Q: The target is a bacterial L,D-TPase catalytic domain-containing protein: MTPTPTDTPTPTDTPTPRPAVSFDYTENPADLANEGRWIDVDLSEQKVVAYEGSDPVQTFIVSTGLPAHPTVTGQFRIYVKLRSTPMAGPGYYLPGVPFTMYFYKGYGLHGTYWHNNFGHPMSHGCVNLSIPDSEWLFGFASVGTLVNIHP
The starting minibinder is: QKYDFSGANLTIEEMKILALEQIEEILEKAKESPGYTEEQVIEIINIALELPEEYKKYKESLQ

Co-folded model of the target and the binder:
């Protein structure tokens, strides 16, 4: 007798459909000291800090979303890492975007070959890093790494 | 080699949902983006559709 395809685990046995997402963020790194490696994105300073516990281990100057397309705030987890991927958005197509780590929908942190205006908002919601900085961050982070994004 | 899943603890079902959320965002942007070609949209959607199968292959390689 073949079991039916409807033998789905109970809700208590099913993991959540996606990694935990919270639109609440923290501005205090000590709040995330138990996360191991995690990434802080400071929208006001246009700055990314890589943490181990409460200890900053690297800091990068970045470009986040323009006022019309702001980078979302909250706590997210990287769910895919791609060494190279095309990207597209309103009015553009970008082949071969290096060191891309998506954390929410089509938003991610990635390398940037089309501008050098870091320290100023430039994107449609992603976090733009220089290619060397994105390479370092790519090696630092894993799928599941928390990304805390705050004003 | 294209994907790096090291450290991942997601289920294949979770990866499927994340891929669908990514595709939804691509389609929303395409509705608002006069610069997209259909070929470019299809290319990016296909990459998102690869994600669950590539993750499944990775998980199987660990066994």
């Amino acid at each position: 007798m073949t079991p039916t395809p409807t033998d789905t685990p109970t809700p208590t046995d099913t993991p959540t459909p996606r990694p935990a997402v919270s639109f609440d963020y923290t501005e205090n790194p000590a709040d995330l000291a138990n996360e191991g490696r995690w990434i802080d994105v400071d929208l006001s300073e246009q700055k990314v800090v890589a943490y181990e516990g409460s200890d900053p281990v690297q800091t990068f100057i970045v470009s986040t979303g323009l006022p019309a397309h702001p980078t979302v705030t909250g706590q997210f987890r990287i769910y895919v890492k791609l060494r190279s991927t095309p990207m597209a958005g309103p009015g553009y197509y970008l082949p071969g975007v290096p060191f891309t780590m998506y954390f929410y929908k089509g938003y991610g942190l990635h390398g940037t070959y089309w501008h050098n205006n870091f320290g100023h908002p430039m994107s449609h919601g992603c976090v733009n890093l220089s290619i060397p900085d994105s390479e370092w961050l790519f090696g630092f982070a894993s799928v599941g790494t928390l990304v805390n994004i705050h004003p | 080699q294209k994907y790096d899943f090291s450290g991942a603890n997601l289920t294949i079902e979770e990866m499927k949902i994340l891929a669908l959320e990514q595709i939804e965002e691509i389609l929303e942007k395409a509705k608002e983006s006069p610069g997209y070609t259909e070929e470019q949209v299809i290319e990016i959607i296909n990459i998102a559709l690869e994600l669950p199968e590539e993750y499944k292959k990775y998980k199987e390689s660990l066994q």

A: Every structure and every effect on binding here is predicted by computer, not measured.

Q: Does binding get worse or better with L10E+S33T?

A: Worse, most likely. The binder's loop residue L10 rests against the target's P19, Y79 and V143, while S33 hydrogen-bonds to the backbone of target G89 and G91. A charge probably suits that hydrophobic patch poorly, but the candidate has no reliable placement, and either replacement could be responsible.

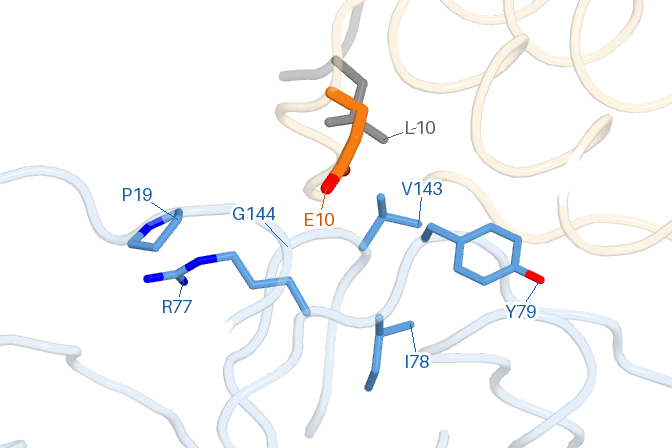
L10E near target P19, Y79 and V143, with the old side chain gray, the new one orange and target residues blue. Here and below, any dashes link polar atoms that lie close in one sampled model; the text follows the consensus of the predictions, so the two can differ.

Q: Does Y3E cost us anything in binding?

A: Yes, a large predicted loss. Y3, in the binder's opening loop, lies against target V80 and L82, and its backbone hydrogen-bonds to R83. With glutamate, no dependable arrangement emerges, suggesting that this spot needs the ring's hydrophobic bulk.

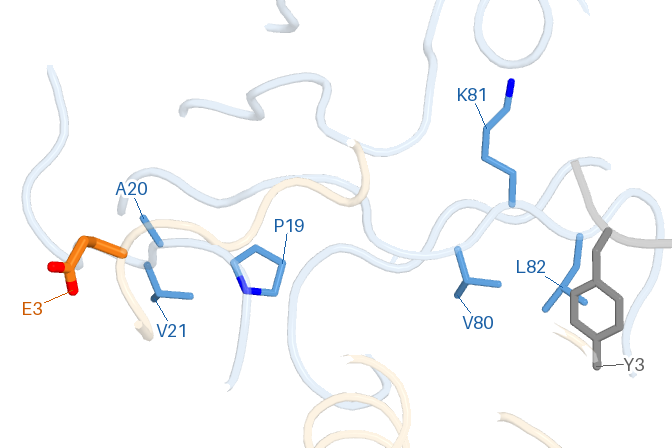
Y3E laid onto the earlier pose, near target V80, K81 and L82.

Q: Any binding benefit from K2P+Q22H?

A: None, it is a major predicted liability, and the docking becomes uncertain. Binder K2 makes a backbone hydrogen bond with target R83, and Q22, in helix 1, touches target Y102 and K105. Proline lacks an amide hydrogen and might disrupt backbone pairing, but histidine's share is unknown.

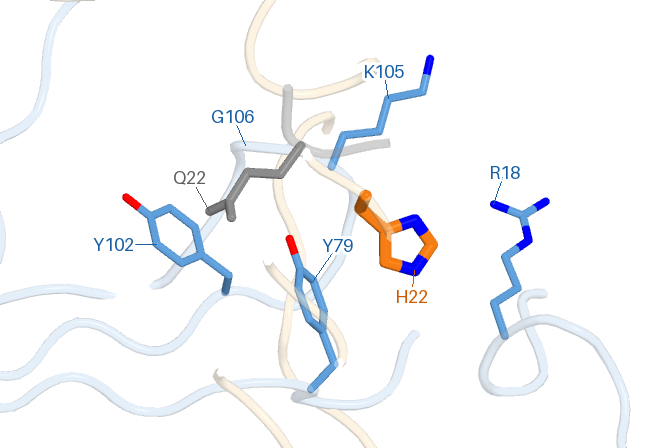
Q22H laid onto the earlier pose, near target Y102 and K105.

Q: Is binding worse or better with L18H+K29M?

A: Better, most likely, and this becomes the running best. In helix 1, H18 keeps leucine's contact with target Y79 but drops P19. Where K29 only grazes target Y107, M29 settles against G89 and P90, a surface that plausibly suits an uncharged chain. The gain belongs to the pair, and comes despite losing binder I17's contact with target P17 and E21's salt bridge to target R18.

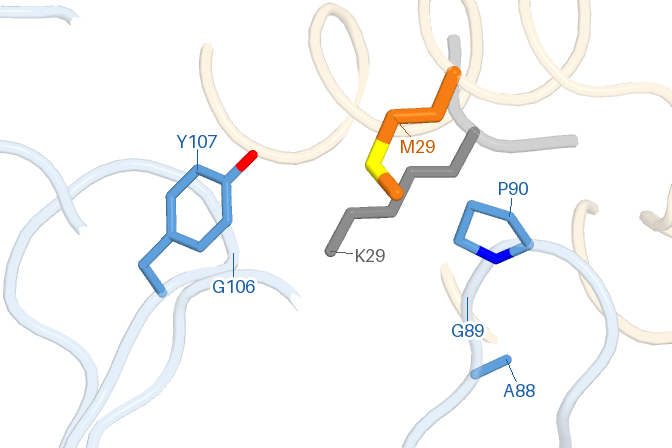
K29M near target G89, P90 and Y107.

Q: Does E43F cost us any binding?

A: Yes, binding is predicted to weaken. E43, in helix 2, touches target P86 and Y93 and hydrogen-bonds to the latter. Phenylalanine keeps only P86, so the missing bond is a likely cause. Binder Q1 and K2 also lose their hold, although L10 gains contacts.

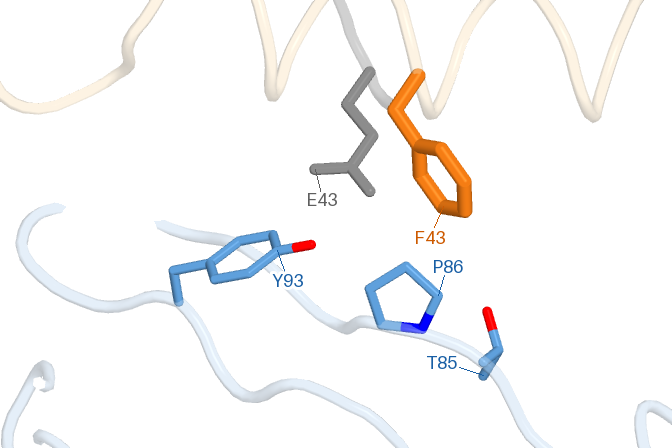
E43F beside target P86 and Y93.

Q: Any benefit from G7S+Y36W?

A: None, predicted binding falls sharply. Both are binder loop positions: G7 brushes target V143, and Y36 lies against target G89 and P90. Serine could restrict the loop, or tryptophan could crowd its neighbors, but without a trustworthy complex the cause stays open.

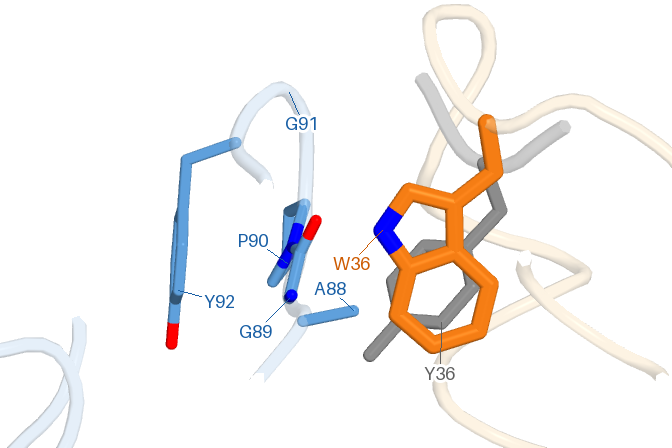
Y36W laid onto the earlier pose, near target G89 and P90.

Q: Does binding get worse or better with E25F?

A: Better, most likely, so it joins the running best. E25, in helix 1, forms a salt bridge with target K105 and a hydrogen bond with Y107. Phenylalanine gives up both but covers K105, G106 and Y107. A ring against this loop appears to be worth more than those polar bonds, even with binder Q1's backbone bond lost too.

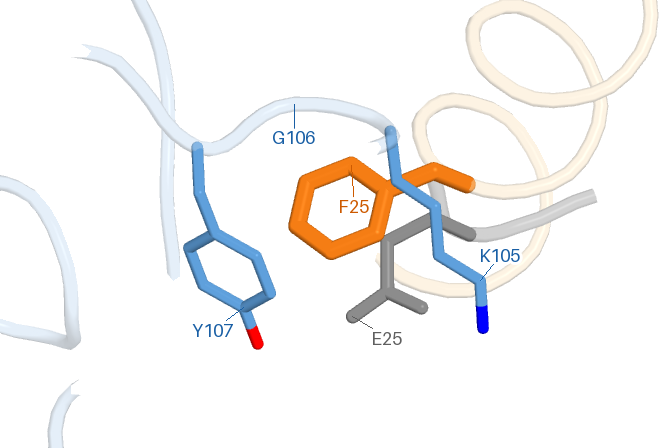
F25 replacing E25 beside target K105, G106 and Y107.

Q: Does E21K cost us anything?

A: No cost, predicted binding holds, and the running best stays. Either side chain at this helix 1 position only skims target K105, which may be why reversing the charge matters so little.

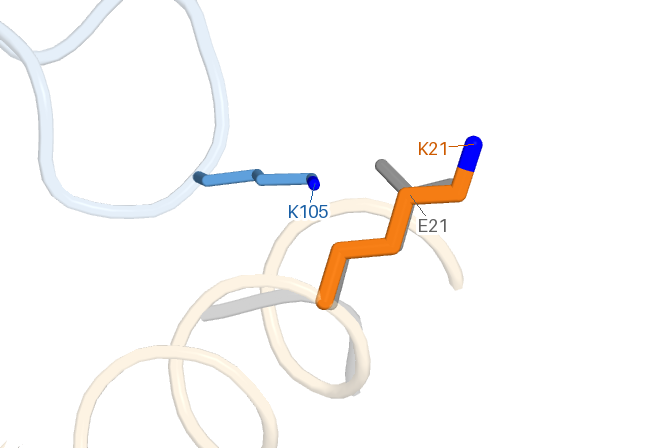
E21K near target K105.

Q: Any binding benefit from Q22R?

A: Yes, a predicted benefit, and it is carried forward. Binder Q22 now touches target Y79 and K105, whereas arginine touches Y102 and K105. Its long chain and flat charged tip may fit better beside the Y102 ring, though no new hydrogen bond or salt bridge appears.

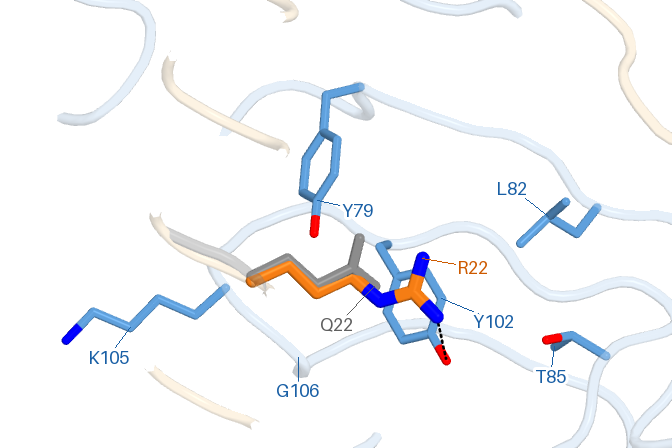
Q22R among target Y79, Y102 and K105.

Q: Is binding worse or better with Q1D+I44W?

A: Much worse, most likely. I44, in helix 2, nestles among target P86, M87, A88 and Y93. Tryptophan instead meets A88, G89 and P90, and the binder shifts, losing contacts from K2, R22 and M29. At the binder's tip, D1 trades a faint touch on target R83 for a backbone bond to S84. The large ring may not fit, but its effect isn't isolated.

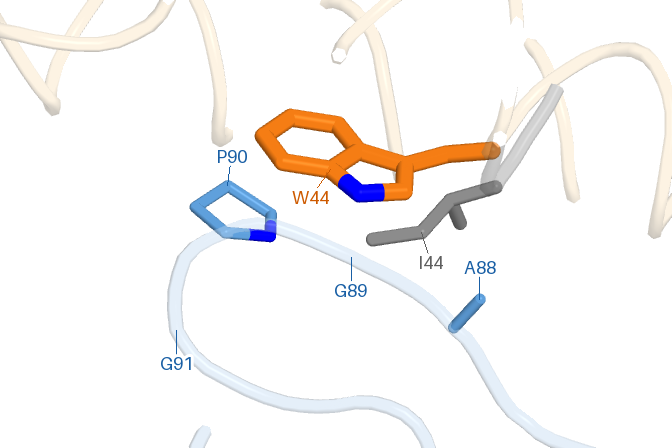
I44W near target A88, G89 and P90, with the old binder laid onto the new pose.

Q: Does I47V cost us any binding?

A: No, it gains predicted binding and enters the running best. Both side chains sit against target P86 from helix 2, and binder L10 loses its contact with target Y79. The smaller residue may fit more comfortably, but the contacts don't explain the gain.

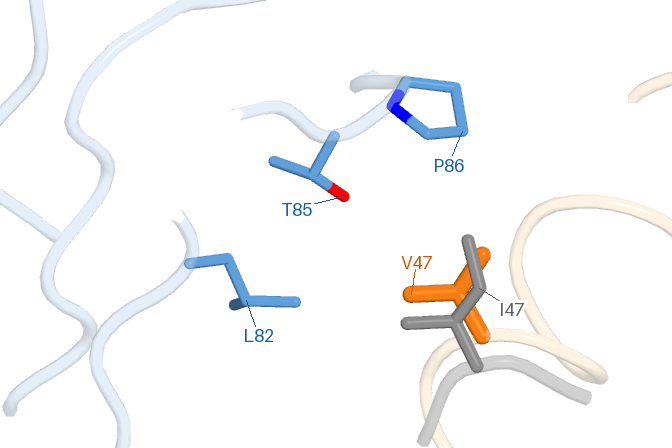
I47V near target L82, T85 and P86.

Q: Any benefit from R22Q?

A: None, it is a severe predicted liability. Restoring glutamine exchanges target Y102 and G106 for Y79, keeping K105. Binder Q1 and Y3 lose their backbone bonds to target R83, and V47 leaves P86. New contacts from binder S6 and L10 don't compensate, which supports the idea that arginine helps seat the whole binder.

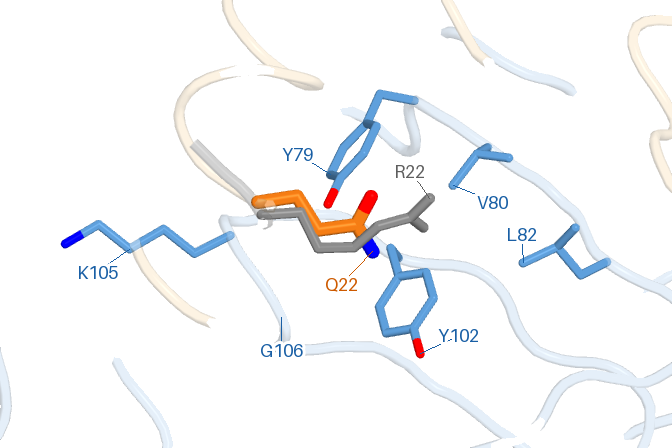
R22Q among target Y79, Y102, K105 and G106.

Q: Does binding get worse or better with E21L?

A: Most likely neither, so E21 stays. Leucine, like glutamate and lysine, hardly reaches target K105, so its hydrophobic surface probably has little to cover.

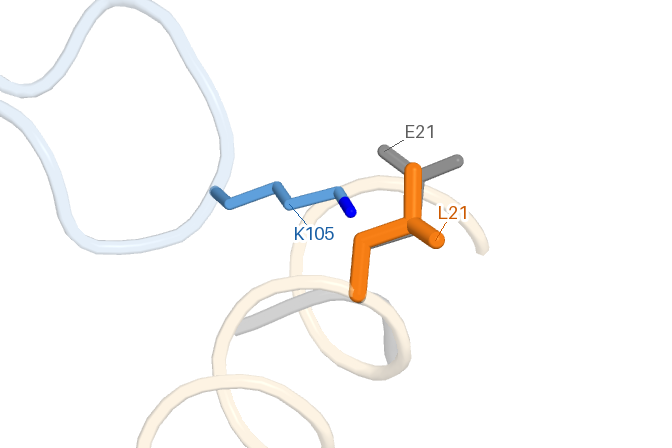
E21L near target K105.

Q: Does H18E+E21P cost us anything?

A: Yes, a great deal of predicted binding. Binder E18 still touches target Y79, and P21 remains at the fringe of K105. Yet binder Q1 and K2 come away from the target, while S6, N9 and L10 find new contacts. Proline could distort helix 1, or glutamate could be a poor partner for Y79; this candidate cannot separate the two.

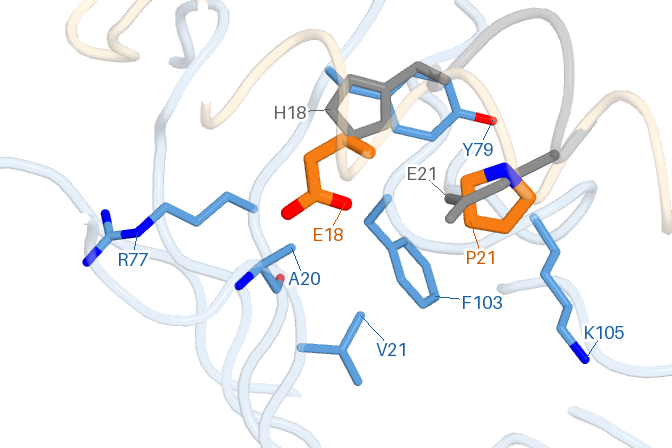
H18E and E21P near target Y79 and K105.

Q: Any binding benefit from Y3D?

A: None, the predicted loss is large. Aspartate keeps no steady contact where tyrosine meets target V80, L82 and R83, and binder Q1 and K2 let go as well. Together with Y3E, this suggests that the ring anchors the opening loop in a way acidic residues cannot.

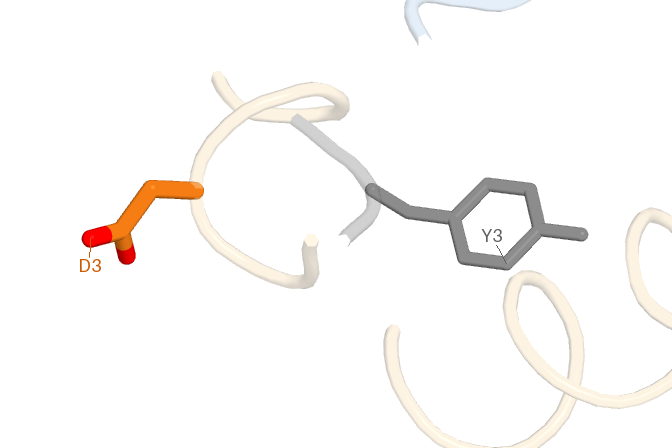
Y3D with the old binder laid onto the new pose and no target residue close enough to draw.

Q: Is binding worse or better with K2L+M29T?

A: Most likely neither, and the pair is not kept. Binder L2 preserves the contact with target L82 and the backbone bond with R83, and adds S84. T29 touches target G89 as well as methionine's partner, P90. Both positions seem to have some latitude, though opposing effects could cancel.

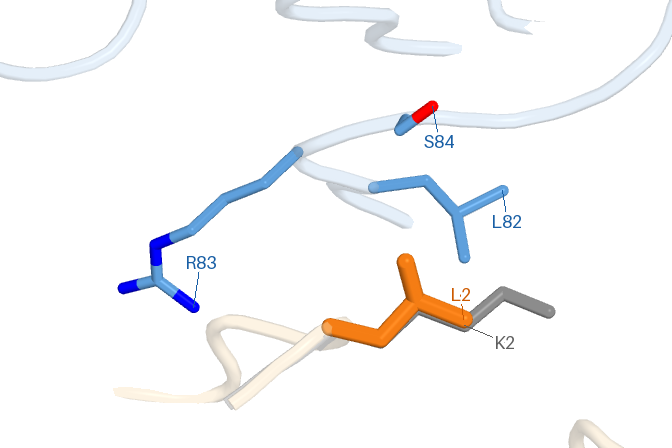
K2L beside target L82, R83 and S84.

Q: Which design is best overall?

A: The one carrying L18H+Q22R+E25F+K29M+I47V, with a confidently modelled interface and far better predicted binding than the start: QKYDFSGANLTIEEMKIHALERIEFILEMAKESPGYTEEQVIEIINVALELPEEYKKYKESLQ

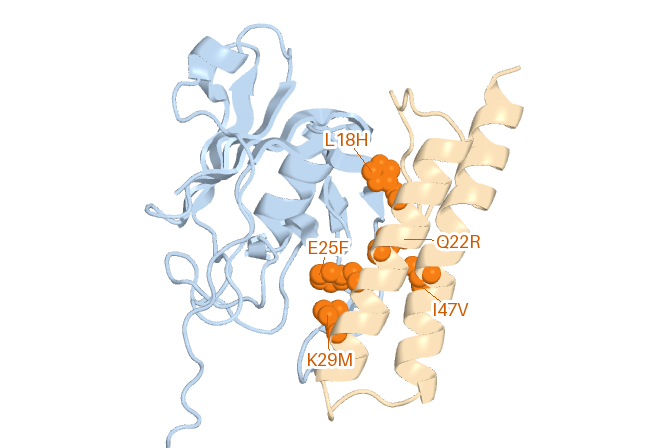
The final complex, with the target pale blue, the binder pale orange and side chains that differ from the start as orange spheres.

Q: What does this target want from a binder?

A: The predictions favor an opening loop that pairs its backbone with target K81 and R83, with tyrosine at position 3 against V80 and L82. Binder D4 adds salt bridges to K81 and R83, though it is never varied.

In helix 1, they favor arginine over glutamine at 22 and phenylalanine over glutamate at 25, together covering target Y102 and K105 through Y107. H18 at target Y79 and an uncharged residue at 29 beside P90 are supported only in combination. Position 21 accepts glutamate, lysine or leucine.

Binder S33 and Y36 hydrogen-bond to the target backbone between A88 and G91. In helix 2, the predictions favor E43 bonding to target Y93 and modest hydrophobic residues, I44 and V47, against P86.

They argue against acidic residues at 3 and phenylalanine at 43. Proline at 2 or 21, tryptophan at 36 or 44, and glutamate at 10 or 18 also warrant caution, though each appears only alongside another replacement.